The target is an AMP-dependent synthetase/ligase domain-containing protein from Planctomycetota, and the sequence used may represent a single domain. Its binding site spans two helical stretches and a loop, mixing exposed hydrophobic side chains with polar and charged groups.

Target sequence: MPSDLEQVRTIKSQTLAIIAELTANPKPTYYIDGQTVSWNDYLTNLQATVDWCERKLAGEEPFEIHSQGMT

The starting design is an 87-residue minibinder: SLREEMKREAGYSDEQIDEKVSMFKNMSIEQLVRLRRTLIRLRADAIKEAKKSGSKEKKKLKQLIAYLTMLIKLVSEILKEKIKEAQ

Computed backbone of the complex, before any changes:
């Protein structure tokens, strides 16, 4: 189910981890799902995924559990 | 120097820096402008995520922020050089 906010947070975390690997140890090309993609294209796609996650969390997450549940 | 800063602040080796310089210098001005924008947005997103993360995840995100900061500076320097040469 793609609408679960908890799943969106997990996707964002995993995507940021992949970005960390790319920025640390860049390769000219990557093999993703049977396709060869450039480092720049891969990074751009990963950034688009992070941006999507941020938009979903901003529009779908009215309260933080800790901050709202405690006060 | 930027190379010294990249080693100190992000832990890059000389070989990693050389590969980045080679890759970025082979990009067009348009590609570098778009790459710089992508890196800046990622850095902003990583900073936001680090603020709401526990200590273990925050440590990983601070390393990512260091990488992105150094790459933004490198892309900016190379972009400036390419624009100057095109004039």
């Amino acid at each position: 189910m793609p609408s679960d906010l908890e799943q969106v947070r997990t996707i964002k975390s995993q995507t940021l981890a992949i970005i960390a690997e790319l920025t640390a140890n860049p390769k000219p090309t990557y093999y993703i799902d049977g396709q060869t993609v450039s480092w720049n294209d891969y990074l751009t796609n990963l950034q688009a995924t992070v941006d999507w996650c941020e938009r979903k969390l901003a529009g779908e997450e009215p309260f933080e559990i800790h901050s709202q549940g405690m006060t | 120097s930027l190379r010294e800063e990249m080693k100190r602040e992000a832990g890059y080796s000389d070989e990693q820096i050389d590969e980045k310089v080679s890759m970025f210098k082979n990009m067009s001005i348009e590609q570098l402008v778009r790459l710089r924008r992508t890196l800046i947005r990622l850095r902003a997103d990583a900073i936001k995520e680090a603020k709401k993360s526990g200590s273990k995840e925050k440590k990983k995100l601070k390393q990512l922020i260091a990488y992105l900061t150094m790459l933004i500076k490198l892309v900016s320097e190379i972009l400036k050089e390419k624009i100057k040469e095109a004039q």

In this design, the binder's helix 2 meets the target around Ala24, Pro26 and Trp39. Helix 3 runs from the target's Trp39 past Leu43 to Val50, and helix 4 covers its Leu16, Ile19, Ala20 and Thr23. Each round tests one binder mutation against the working design, the best so far. All structures and outcomes reflect a model's view of the interface, and none is a laboratory measurement.

Round 1 compares Q16K with the working design, and predicted binding is weaker. Gln16, in binder helix 2, hydrogen-bonds to the target's Asn25 and to the backbone of its Ala24. Lysine makes neither bond and only grazes Asn25 and Pro26, suggesting that a long, charged side chain is a poor substitute for the amide. The binder's Lys52 also ends up near the like-charged target Arg9.

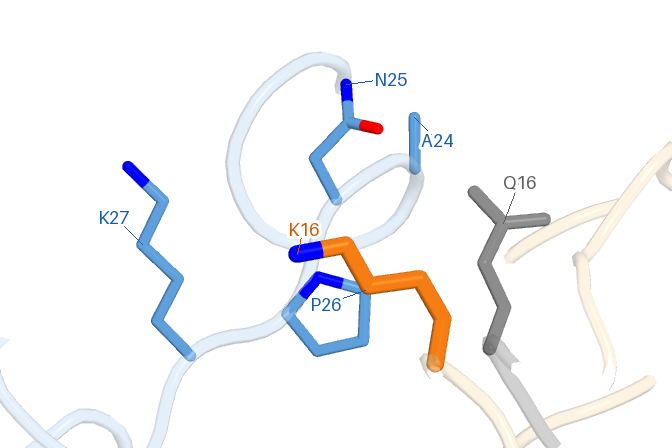
Q16K beside target Ala24, Asn25, Pro26 and Lys27, with the old side chain in gray, the new one in orange and target residues in blue. Throughout, dashed lines are the polar contacts of just the one model drawn; only those that persist from model to model count as bonds in the text.

With L64F in round 2, predicted binding weakens sharply. Leu64, in binder helix 4, rests against a hydrophobic patch formed by the target's Leu16, Ile19 and Ala20. The variant cannot be placed reliably on the target, so its contacts are unknown. A rigid ring may fit this patch less well than leucine does.

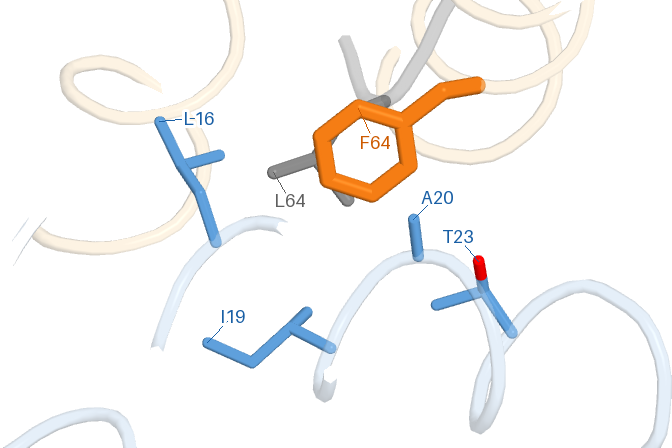
L64F with target Leu16, Ile19, Ala20 and Thr23.

For Y67W in round 3, the predicted effect on binding is unfavorable. Tyr67, also in helix 4, lies against the target's Thr23 and Ala24. Tryptophan keeps Ala24 but exchanges Thr23 for Ala20, so the larger ring appears to shift the contact without improving the fit.

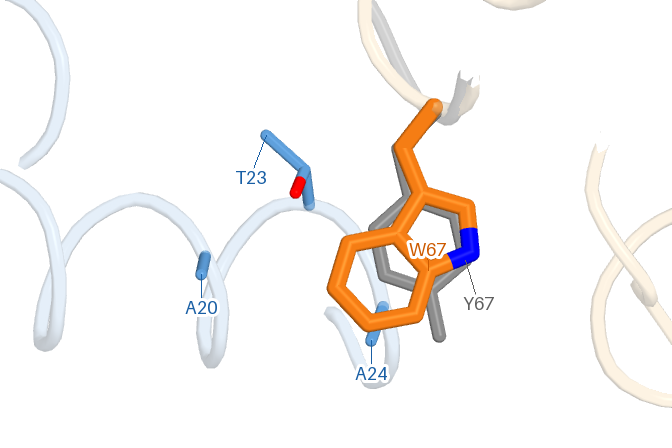
Y67W with target Ala20, Thr23 and Ala24.

In round 4, L35Y is predicted to bind far more weakly than the working design. Leu35, in binder helix 3, makes hydrophobic contact with the target's Trp39. Tyrosine leaves the binding arrangement uncertain, possibly because there is too little room for a ring beside that tryptophan.

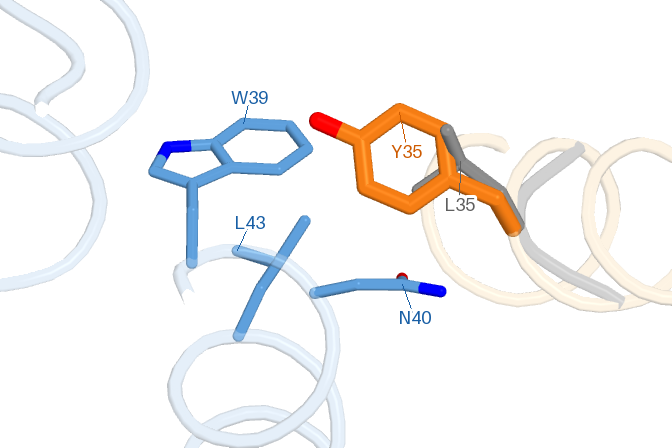
L35Y, laid onto the earlier design's pose, with target Trp39, Asn40 and Leu43.

With Q16E in round 5, modelled binding weakens. Glutamate has nearly the shape of glutamine, yet it loses the hydrogen bonds to the target's Ala24 and Asn25 and only brushes those residues. The binder's Lys20 also loses its bond to the backbone of target Thr23. Unlike the amide, a carboxylate cannot donate a hydrogen bond, which may explain the loss.

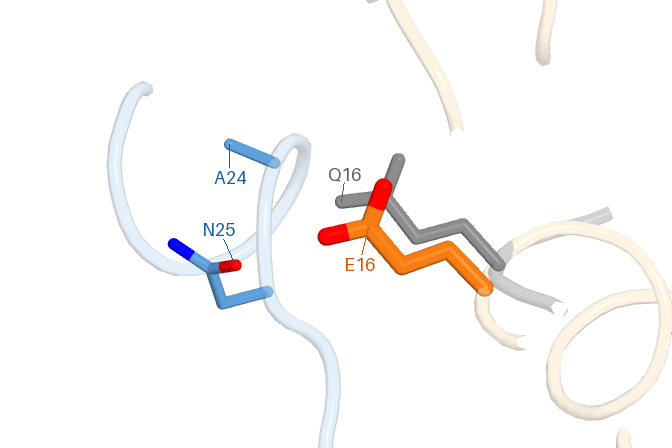
Q16E with target Ala24 and Asn25.

The computed verdict on L68F in round 6 is strongly unfavorable. Leu68, in binder helix 4, has only marginal contact with the target's Thr23, and phenylalanine yields no dependable model of the complex. So slight a contact does not explain the size of the effect, although leucine may support the binder's own helix packing.

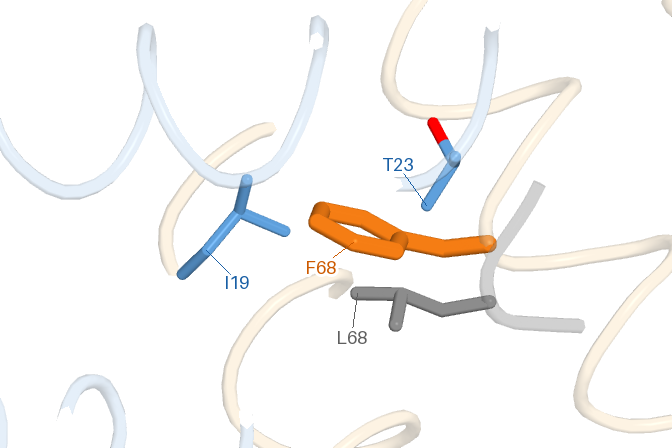
L68F with target Ile19 and Thr23.

Round 7 sets L68M against the working design, and predicted binding is weaker. Methionine is hydrophobic and more flexible than leucine, and it retains the same faint contact with the target's Thr23. The contacts offer no explanation for the decline.

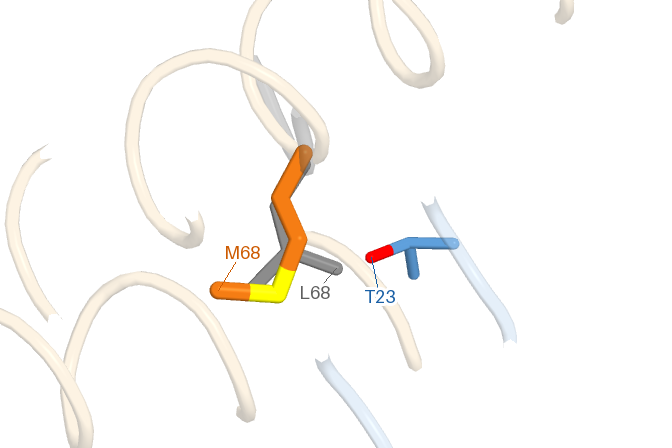
L68M with target Thr23.

With L39M in round 8, binding is predicted to weaken. The binder's Leu39, in helix 3, sits at the edge of contact with the target's Leu43, and methionine does the same. Any advantage of leucine's branched shape is not visible in the contacts.

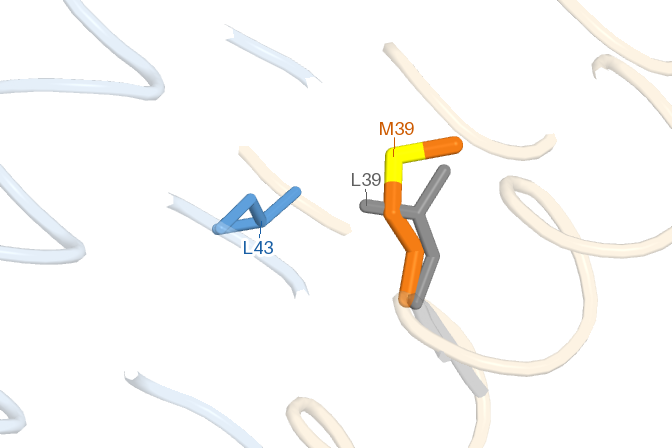
L39M with target Leu43.

For L35W in round 9, the predicted outcome is strongly unfavorable. Replacing the leucine that meets the target's Trp39 with a still larger ring again leaves the complex without a well-defined arrangement. Together with L35Y, this suggests that binder position 35 cannot accommodate aromatic bulk.

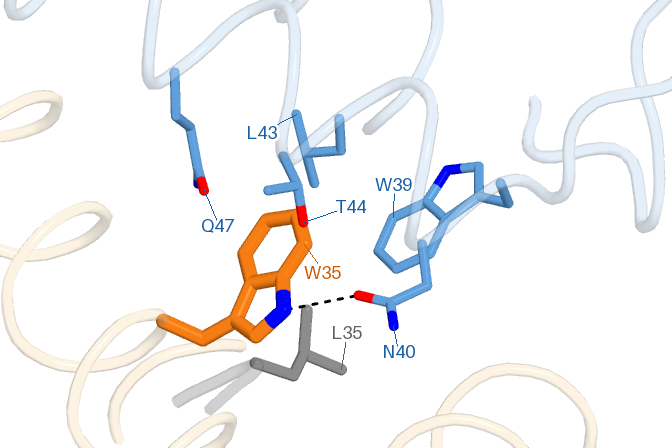
L35W with target Trp39, Asn40, Leu43, Thr44 and Gln47.

In round 10, Q16Y gives weaker predicted binding than the working design. Tyrosine hydrogen-bonds to the backbone of target Thr23 and leans against Pro26, but gives up glutamine's bonds to Ala24 and Asn25. The binder's Lys20 loses its own bond to Thr23, and its Tyr12 loses contact with Ala24. The new interactions thus seem to come at the expense of existing ones. None of the mutations so far is retained.

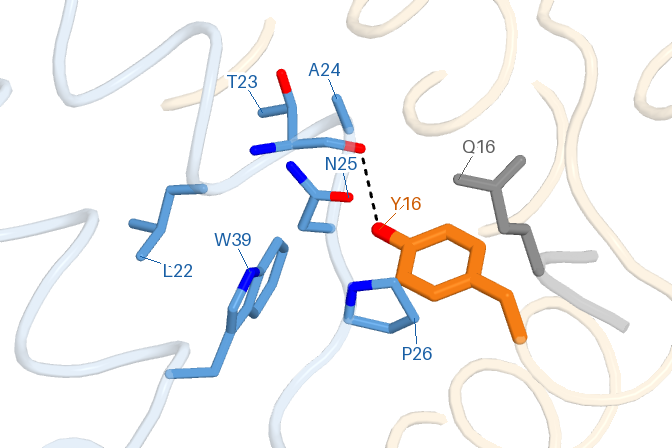
Q16Y with target Thr23, Ala24, Asn25, Pro26 and Trp39.

With D45S in round 11, predicted binding improves greatly. Asp45, in binder helix 3, lies against the target's Val50, placing a negative charge near the acidic Asp51 and Glu54. Serine instead hydrogen-bonds to Glu54, and the binder's Glu49 is no longer close to that like-charged residue. Relief of repulsion and the new bond probably both contribute. D45S enters the working design.

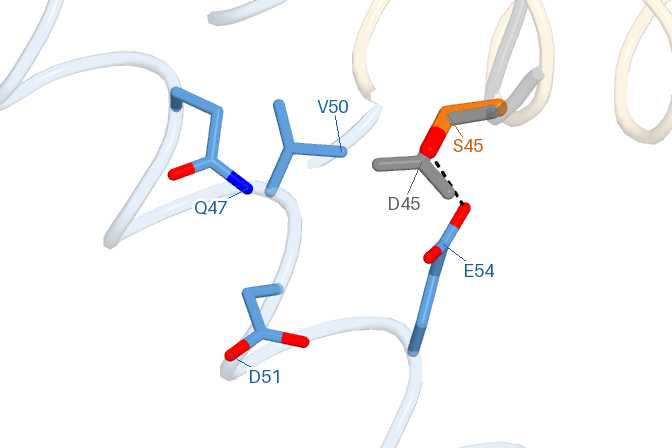
D45S with target Gln47, Val50, Asp51 and Glu54.

The modelled effect of S45K in round 12 is unfavorable. Lysine replaces serine's hydrogen bond with salt bridges to the target's Asp51 and Glu54, and lies along Val50 and Glu54. These contacts look complementary and do not account for the result. The cost of desolvating and ordering a long, charged side chain may outweigh them, and Ser45 stays.

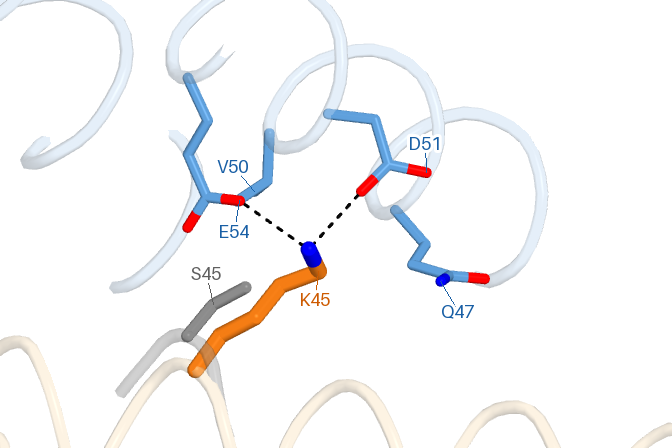
S45K with target Gln47, Val50, Asp51 and Glu54.

Round 13 compares L68E with the working design, and predicted binding is much weaker. Glutamate trades leucine's slight contact with target Thr23 for an equally slight one with Ile19, while the binder's Leu61 loses contact with target Leu16. A charge in this hydrophobic region may unsettle helix 4. Since phenylalanine and methionine also fare worse, leucine's shape probably matters along with its hydrophobicity.

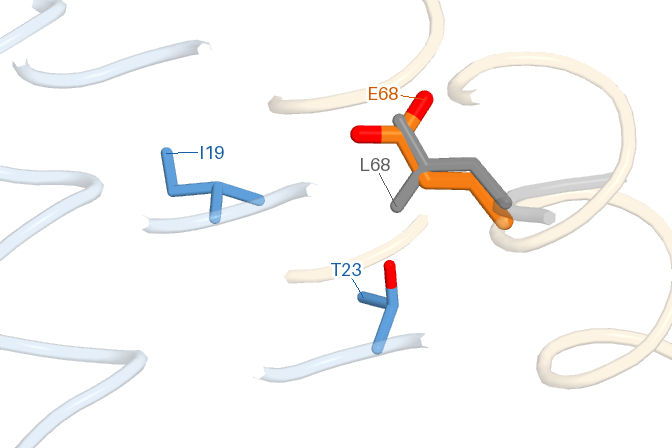
L68E with target Ile19 and Thr23.

With L39A in round 14, computed binding weakens greatly. Leucine's light contact with the target's Leu43 disappears, and alanine makes no persistent contact in its place. In helix 4, the binder's Tyr67 and Leu71 both lose contact with target Thr23. These more distant changes suggest that Leu39 helps position the binder's helices, a role methionine may also fill imperfectly.

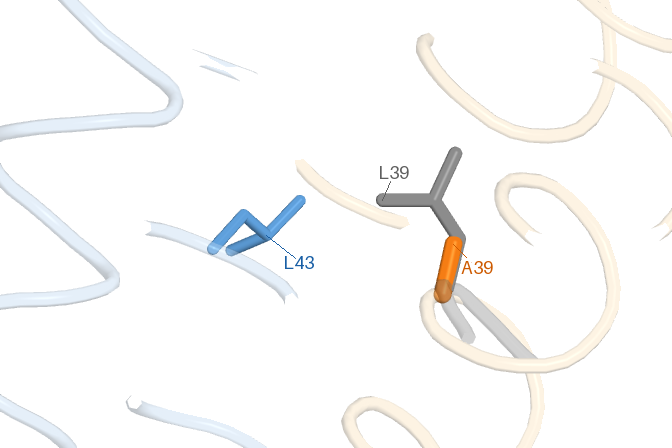
L39A with target Leu43.

For L35V in round 15, the binding prediction is favorable. Valine keeps leucine's contact with the target's Trp39 and adds Asn40. The binder's Leu39 now rests firmly against target Leu43, although its Leu61 loses contact with Leu16. A smaller side chain may let helix 3 sit closer, consistent with the poor results for tyrosine and tryptophan. L35V joins D45S in the working design.

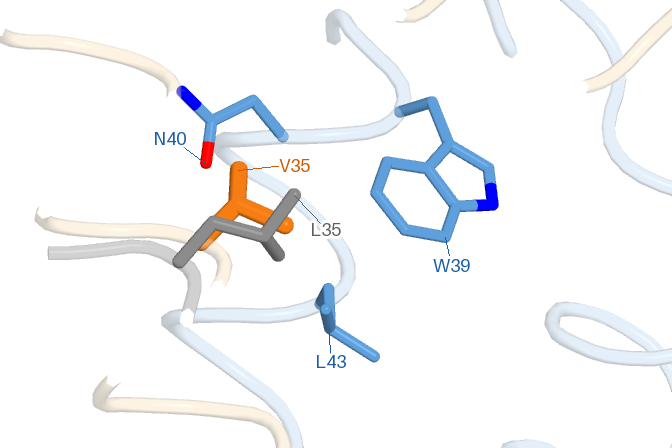
L35V with target Trp39, Asn40 and Leu43.

In round 16, K20H is predicted to bind more strongly than the working design. At this stage Lys20, in binder helix 2, hydrogen-bonds to the backbone of target Thr23 and Ala24 and lies against Pro26. Histidine gives up the Ala24 bond, keeps the other interactions and adds close contact with Thr23. The binder's Glu19 also comes to rest on Pro26. A compact ring that can still hydrogen-bond appears to suit the entrance to this target loop, and K20H is carried forward.

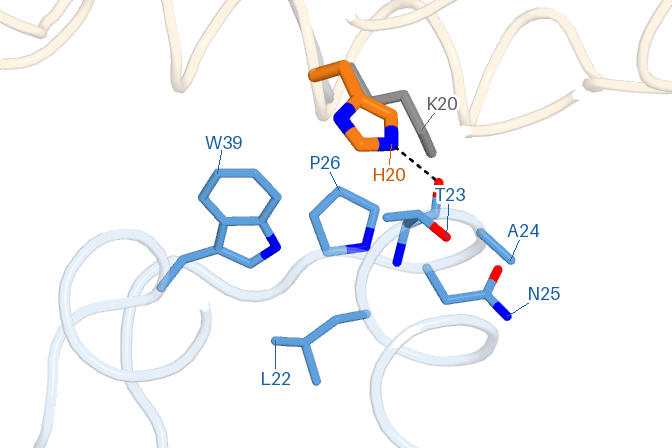
K20H with target Thr23, Ala24, Asn25, Pro26 and Trp39.

With L64Y in round 17, predicted binding weakens. Tyrosine covers the same target residues as leucine, namely Leu16, Ile19 and Ala20, so the contacts alone do not explain the loss. As with phenylalanine, an aromatic ring may match this patch less well than a branched aliphatic side chain. Leu64 is kept.

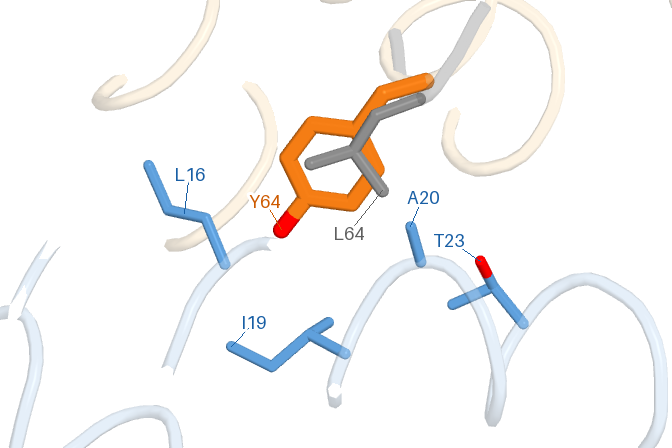
L64Y with target Leu16, Ile19, Ala20 and Thr23.

The best design overall carries K20H, L35V and D45S. It is predicted to bind far better than the starting design, and its interface is modelled with confidence.

Final sequence: SLREEMKREAGYSDEQIDEHVSMFKNMSIEQLVRVRRTLIRLRASAIKEAKKSGSKEKKKLKQLIAYLTMLIKLVSEILKEKIKEAQ

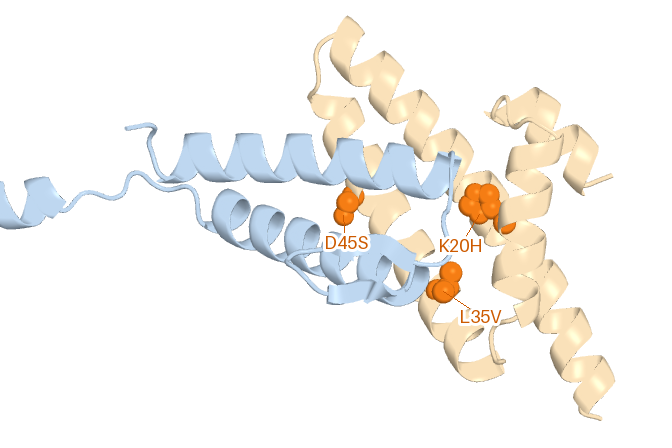
The final complex, with the target in pale blue, the binder in pale orange and side chains that differ from the start as orange spheres.

Around the target's Thr23 to Pro26, the predictions favor precise hydrogen bonding combined with close contact. The binder's Gln16 supplies a neutral amide for Ala24 and Asn25, and outperforms lysine, glutamate and tyrosine. Its His20 and Tyr12 bond to the Thr23 backbone, with histidine preferred over lysine at position 20.

Along the target's hydrophobic surface, the predictions favor compact aliphatic side chains: valine at binder position 35 against Trp39 and Asn40, and leucine at position 64 against Leu16, Ile19 and Ala20. Leucine is also preferred at binder positions 39 and 68, despite modest direct contact, and tyrosine over tryptophan at 67. The binder's Met23, Phe24 and Met27 cover target Trp39, and its Thr38 and Leu42 meet Leu43. Salt bridges join binder Arg34 to target Asp41 and binder Glu49 to target Lys12. These latter positions contribute to the modelled interface but are untested by mutation.

Beside the target's Asp51 and Glu54, the predictions favor a small, neutral hydrogen-bond donor at binder position 45, where serine outperforms both aspartate and lysine. Elsewhere on the binder, they argue against aromatic rings at 35, 64 and 68, a negative charge at 68, and shortening Leu39 to alanine.